# Interface edits in a minibinder against nucleoside 2-deoxyribosyltransferase

The target is nucleoside 2-deoxyribosyltransferase from Falsibacillus albus.

Target sequence: MVRVFIAAPFFSDEQIDRVHRLETALAKNPYVIDIYSARFHQNEQLPFGSHIWRKTTFEQDLKFLRRADVVVTIRDFTGDCMDSGTAFEVGYAYAMQKPIILIEEKDFPPNLMLVESLHAFFKHVEDMATYNFHQMPAIPYEGPMV

Starting binder sequence: RKYEVVEADVTPDPEDDDFAVIRVKLDGGYRATVFARRLSGDDDGEADYKPLNVLADDDDVDDEDLKKNLKLRAKVN

All structures and binding outcomes here are computed predictions, and none has been measured in an experiment.

## The binder's sheet and the loop beside target His51

Step 1 makes the edit Ala56Lys in strand 4 of the binder, where the alanine's backbone forms a hydrogen bond with target Lys63. Introduced into the binder, Ala56Lys lowers predicted affinity relative to the parent, meaning the best design so far, here the starting sequence. The variant cannot be placed reliably on the target. One plausible cause is repulsion between the new lysine and target Lys63, and the edit is dropped.

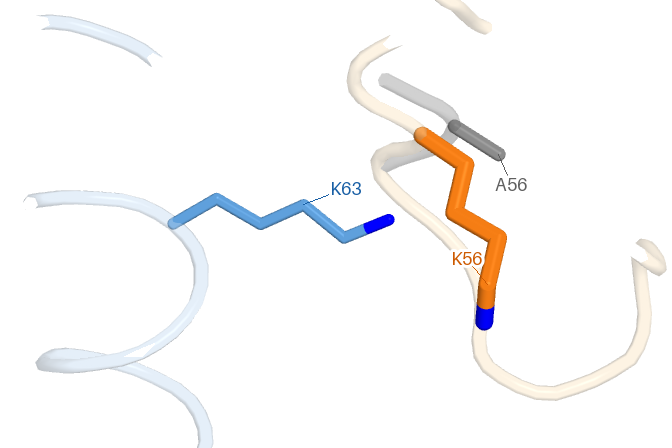
Ala56Lys is laid onto the parent's pose beside target Lys63, with the old side chain in gray, the new one in orange and the target residue in blue. Here and below, any dashes link polar atoms that lie close in one sampled model; only those that persist from model to model count as bonds in the text.

Step 2 tests Phe35Glu in strand 3, whose ring lies against Lys55, Thr56 and Glu59 on a target helix. The computed outcome is a less stable complex, so the parent stays. No dependable binding mode emerges. Glutamate probably fails to replace the ring's broad nonpolar surface, and it also brings a negative charge near target Glu59.

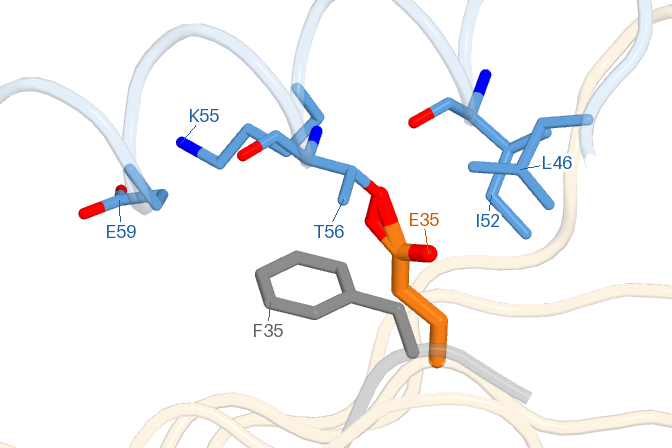
Phe35Glu is shown with target Leu46, Ile52, Lys55, Thr56 and Glu59.

Step 3 introduces Phe19Val in strand 2, where phenylalanine rests on target Leu46, Pro47 and Ile52. The edit is expected to weaken the complex and is not kept. The variant's position on the target is uncertain. Valine is still hydrophobic, so the loss suggests that this patch needs a side chain large enough to span it.

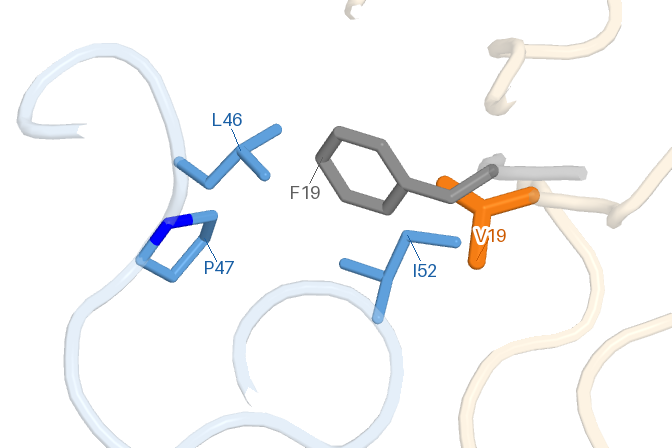
Phe19Val is shown with target Leu46, Pro47 and Ile52.

Step 4 combines Asp13Tyr+Pro14Leu+Asn53Leu+Ala56Glu. In a binder loop, Asp13 hydrogen-bonds to target His51 and the backbone of target Ile52 and packs against both, while Pro14 leans on the same histidine. In strand 4, Asn53 hydrogen-bonds to target Asn43 and Gln60 and touches target Thr56, and Ala56 makes its backbone bond to target Lys63. The computed verdict is a loss, and all four edits are discarded. The model settles on no clear arrangement. Disruption of the loop's hydrogen bonds and shape may contribute, but no single edit can be blamed.

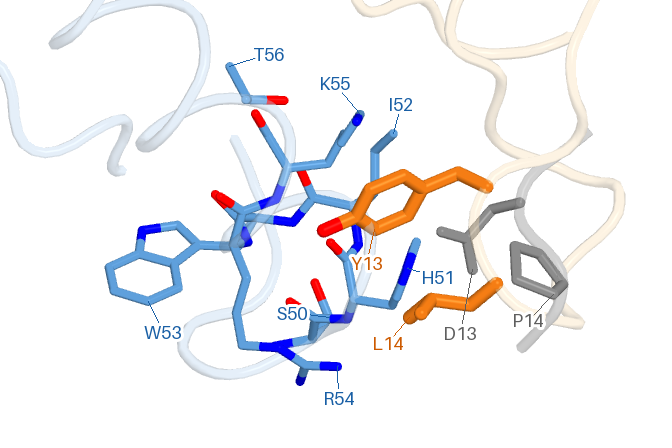
Asp13Tyr+Pro14Leu is laid onto the parent's pose beside the target stretch from Ser50 to Thr56.

Step 5 makes Ala20Glu in strand 2, where alanine only grazes target Ile52. Adding this edit is predicted to make binding weaker, and alanine stays. The resulting complex is too uncertain for its contacts to be read. A charge may be poorly tolerated near the hydrophobic patch, although so faint an original contact explains little.

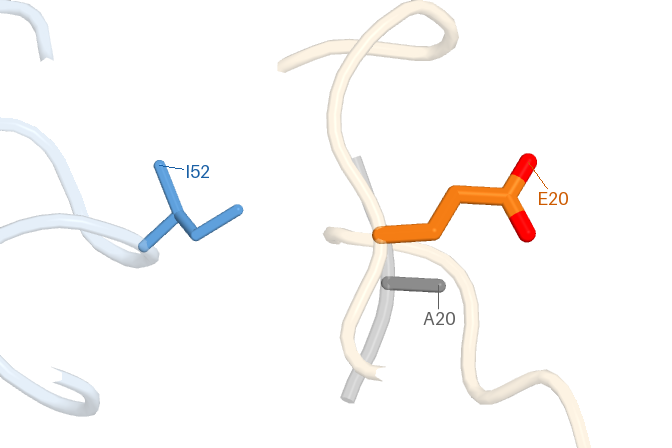
Ala20Glu is shown with target Ile52.

Step 6 applies Phe35Leu to the ring that covers target Lys55, Thr56 and Glu59. Predicted affinity goes down, leaving the parent in place. The variant has no well-defined docking. Since leucine keeps the position nonpolar, the size or flat shape of phenylalanine probably matters as well as its hydrophobicity.

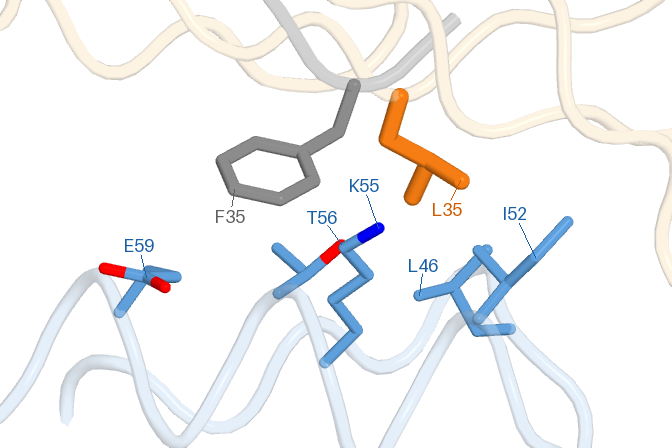
Phe35Leu is shown with target Leu46, Ile52, Lys55, Thr56 and Glu59.

Step 7 tries Phe35Lys, replacing the same ring on the same stretch of target helix. In the binder, this edit compromises modelled affinity and is set aside. Again no trustworthy placement results. Acidic, aliphatic and basic replacements all fall short, which points to lost ring packing as the shared cause.

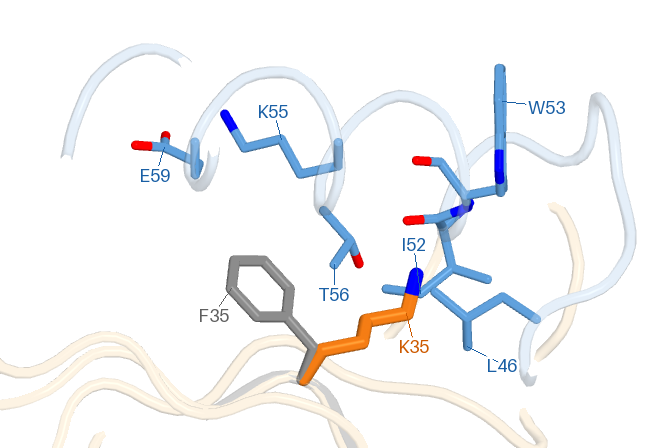
Phe35Lys is laid onto the parent's pose among target Leu46, Ile52, Trp53, Lys55, Thr56 and Glu59.

Step 8 places Leu55Glu in strand 4, where leucine nestles against target Glu59, Gln60 and Lys63. The predicted outcome is a destabilized complex, so leucine is retained. The new contacts cannot be assigned with confidence. Glutamate could in principle pair with target Lys63, but lost packing and repulsion from target Glu59 likely outweigh that possibility.

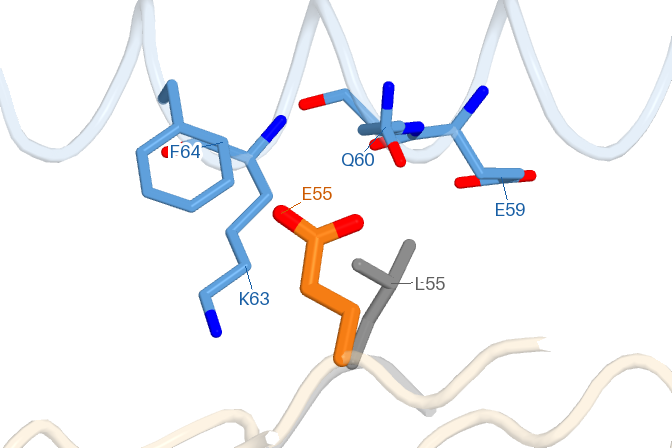
Leu55Glu is laid onto the parent's pose beside target Glu59, Gln60, Lys63 and Phe64.

## Binder strands 4 and 2

Step 9 makes Lys50Glu at a strand 4 position with no persistent target contact. The edit is expected to strengthen the complex, and the variant becomes the parent. Glutamate makes no lasting contact either, so direct interactions do not explain the gain. The charge reversal might suit the basic side chains of the target site at longer range.

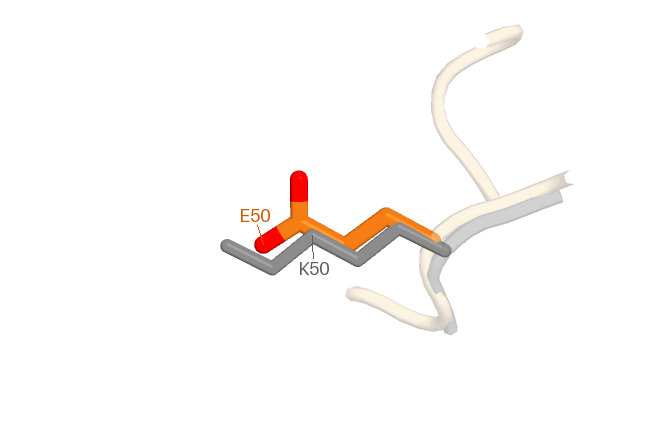
Lys50Glu is shown with no target residue near enough to be drawn.

Step 10 introduces Asn53Val in strand 4, replacing the side chain that hydrogen-bonds to target Asn43 and Gln60 and touches target Thr56. The computed verdict is a large gain, and the edit joins Lys50Glu in the parent. Valine keeps the packing against target Thr56 without either hydrogen bond. Elsewhere, binder Asp13 recovers the packing against target Ile52 seen in the starting design. A compact, beta-branched residue suits a strand and is easier to bury than an amide, which may more than repay the lost bonds.

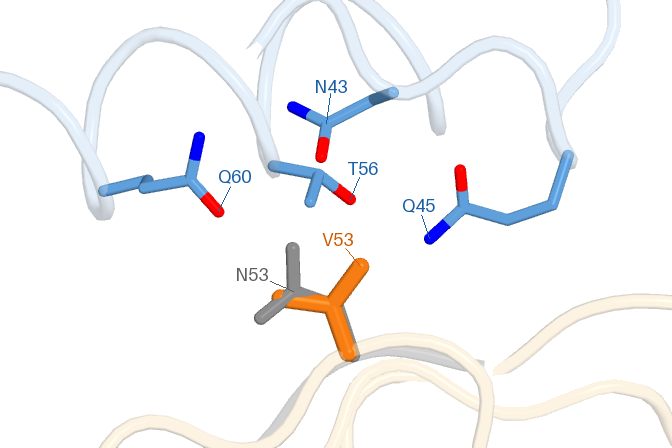
Asn53Val is shown with target Asn43, Gln45, Thr56 and Gln60.

Step 11 tests Val21Thr in strand 2, where valine lightly brushes target Ile52 and Lys55. Adding it should make no real difference to predicted binding, and the parent is unchanged. Threonine makes the same marginal contacts. The two side chains are similar in shape, and the new hydroxyl apparently finds no target partner in this variant.

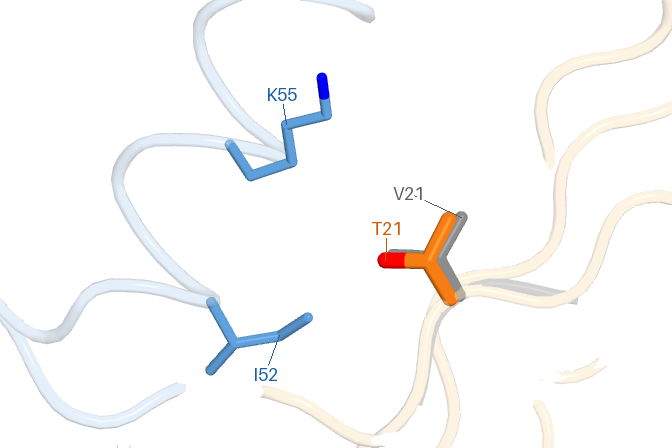
Val21Thr is shown with target Ile52 and Lys55.

Step 12 applies Val53Phe to the strand 4 valine resting on target Thr56. Predicted affinity falls sharply, so valine stays. The model gives no reliable bound arrangement. The likely reason is that the ring is too bulky for a space that accommodates valine or asparagine.

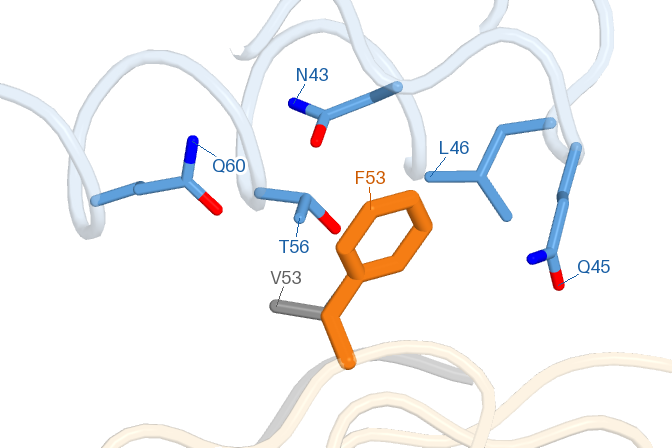
Val53Phe is shown with target Asn43, Gln45, Leu46, Thr56 and Gln60.

## The binder's outer loops and helix

Step 13 combines Asp17Pro+Asp48Glu+Asn69Arg+Ala74Leu. Asn69 lies in the binder's helix and the others in its loops, and none has a consistent target partner. Introduced together, the edits leave predicted affinity about the same and are not carried forward. The new residues also make no sustained contact. These positions seem tolerant, although opposing effects could cancel.

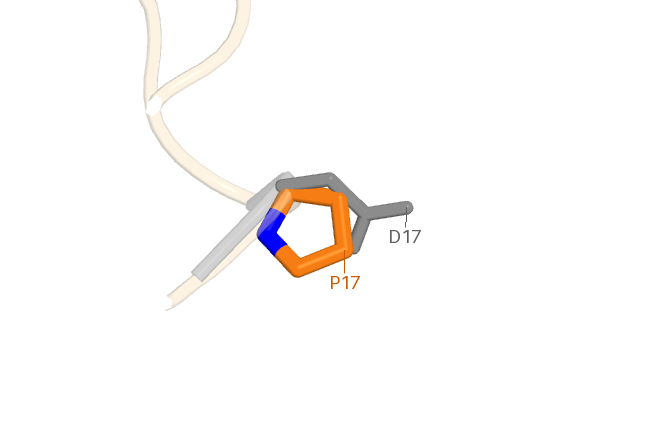
Asp17Pro is shown with no target residue within drawing distance.

Step 14 makes Asp63Leu in the binder's helix, where aspartate forms a salt bridge with target Lys63. The modelled outcome is a less stable complex, and the edit is rejected. Leucine scarcely reaches that lysine, which also loses its packing with binder Leu55 and its hydrogen bond to the backbone of binder Ala56. Binder Asp59 stops packing against target Arg67, while binder Asp57 gains a salt bridge to target Arg66. The original charge pair probably holds target Lys63 in place for its other partners, and the new bridge does not appear to compensate.

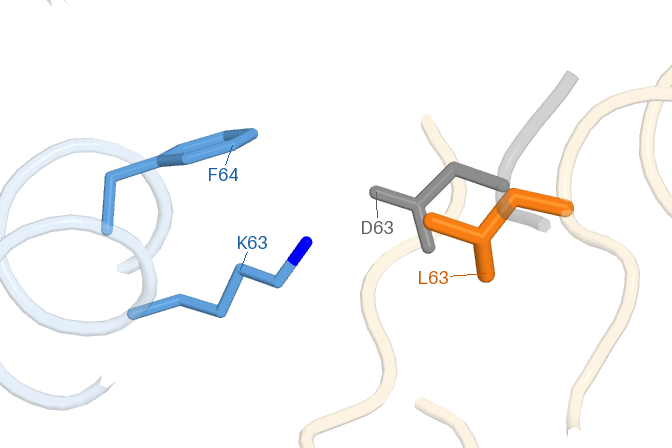
Asp63Leu is shown with target Lys63 and Phe64.

## Positions around target Ile52, Lys55 and Thr56

Step 15 tries Ala20Phe at the strand 2 position that just skims target Ile52. The edit is expected to leave the complex essentially unchanged and is not adopted. Phenylalanine touches that isoleucine no more than alanine does, suggesting that the side chain points away from the interface. Bulk seems acceptable here, whereas the charge of glutamate apparently is not.

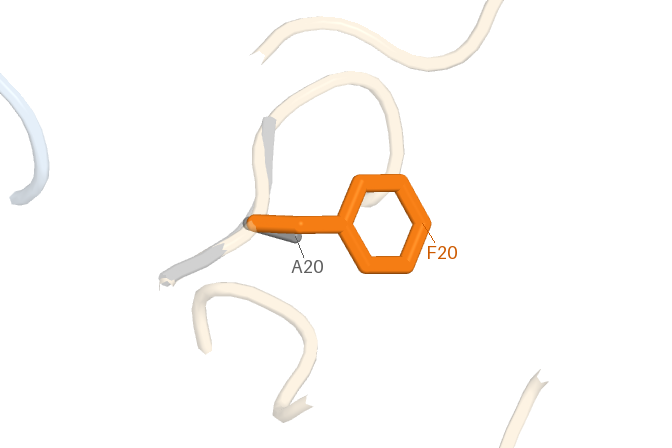
Ala20Phe is shown with no target residue close enough to appear.

Step 16 introduces Val53Tyr in strand 4, again replacing the valine that sits against target Thr56. The computed verdict is a large loss, and the parent stands. The variant finds no convincing position on the target. Tyrosine fares like phenylalanine despite its hydroxyl, which supports a size limit at this position.

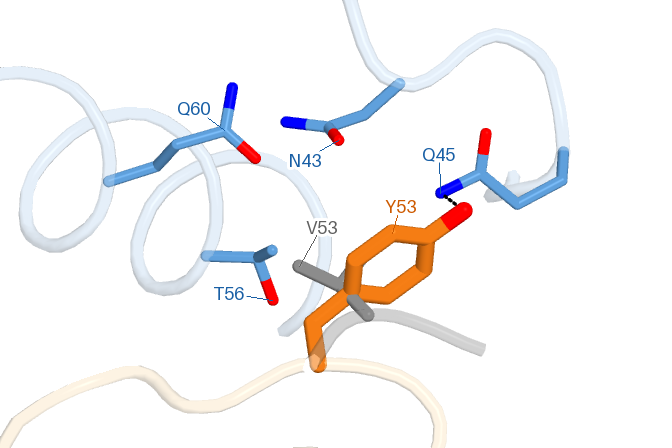
Val53Tyr is shown with target Asn43, Gln45, Thr56 and Gln60.

Step 17 combines Thr11Asp+Val21Thr+Asn69Thr+Val76Pro. Binder Val21 makes only glancing contact with target Ile52 and Lys55, while binder Thr11 in strand 1, Asn69 in the helix and Val76 in a loop have no regular target partner. Predicted affinity goes up, and all four edits are kept. Binder Asp11 now forms a salt bridge with target Lys55, and binder Thr21 hydrogen-bonds to that lysine and packs against it. Binder Thr69 and Pro76 remain without stable contacts. Because Val21Thr alone is neutral, the aspartate may draw the lysine within reach of the hydroxyl, but the gain can be assigned only to the set.

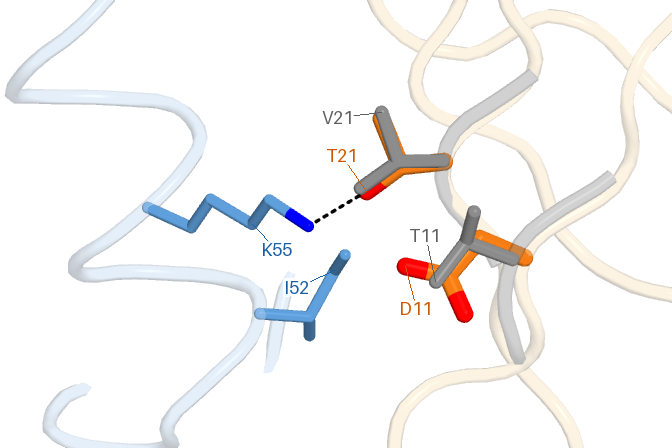
Thr11Asp+Val21Thr is shown with target Ile52 and Lys55.

## The whole interface

The best design is the step 17 variant, which carries Thr11Asp+Val21Thr+Lys50Glu+Asn53Val+Asn69Thr+Val76Pro. Its predicted binding is far better than that of the starting design, and its interface is modelled with confidence.

Final binder sequence: RKYEVVEADVDPDPEDDDFATIRVKLDGGYRATVFARRLSGDDDGEADYEPLVVLADDDDVDDEDLKKTLKLRAKPN

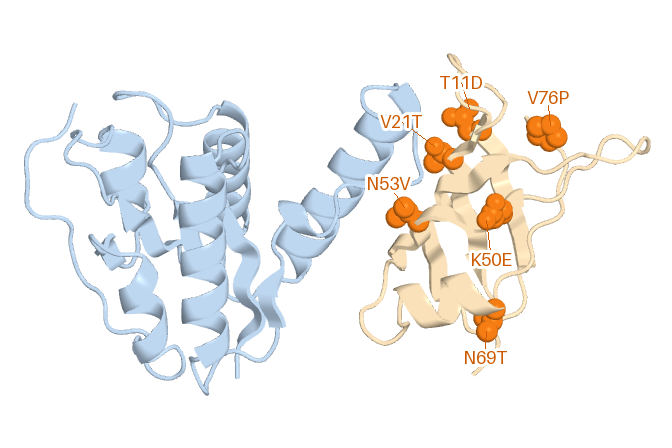
The whole final complex is shown with the target in pale blue, the binder in pale orange and the side chains that differ from the start as orange spheres.

The predictions favor a nonpolar center with closely matched side-chain sizes. Binder Phe19 covers target Leu46, Pro47 and Ile52, binder Phe35 lies across target Lys55, Thr56 and Glu59, and binder Leu55 meets target Glu59, Gln60 and Lys63. At binder position 53, facing target Thr56, compact valine is strongly preferred to both asparagine and the aromatic residues tried.

Around this center, the predictions favor acidic and polar partners for the target's basic residues. Binder Asp63 pairs with target Lys63, and binder Asp11 and Thr21 together engage target Lys55. Binder Asp59 bridges to target Arg3 and Arg67, and the binder loop holding Asp13 and Pro14 lies against target His51, although none of these three binder residues is tested alone. Glutamate is also preferred to lysine at binder position 50, without a direct contact.

The predictions argue against replacing the rings at binder positions 19 and 35 with smaller or charged side chains, placing an aromatic ring at 53, putting glutamate at 20 or 55 or lysine at 56, and giving up the salt bridge made by binder Asp63.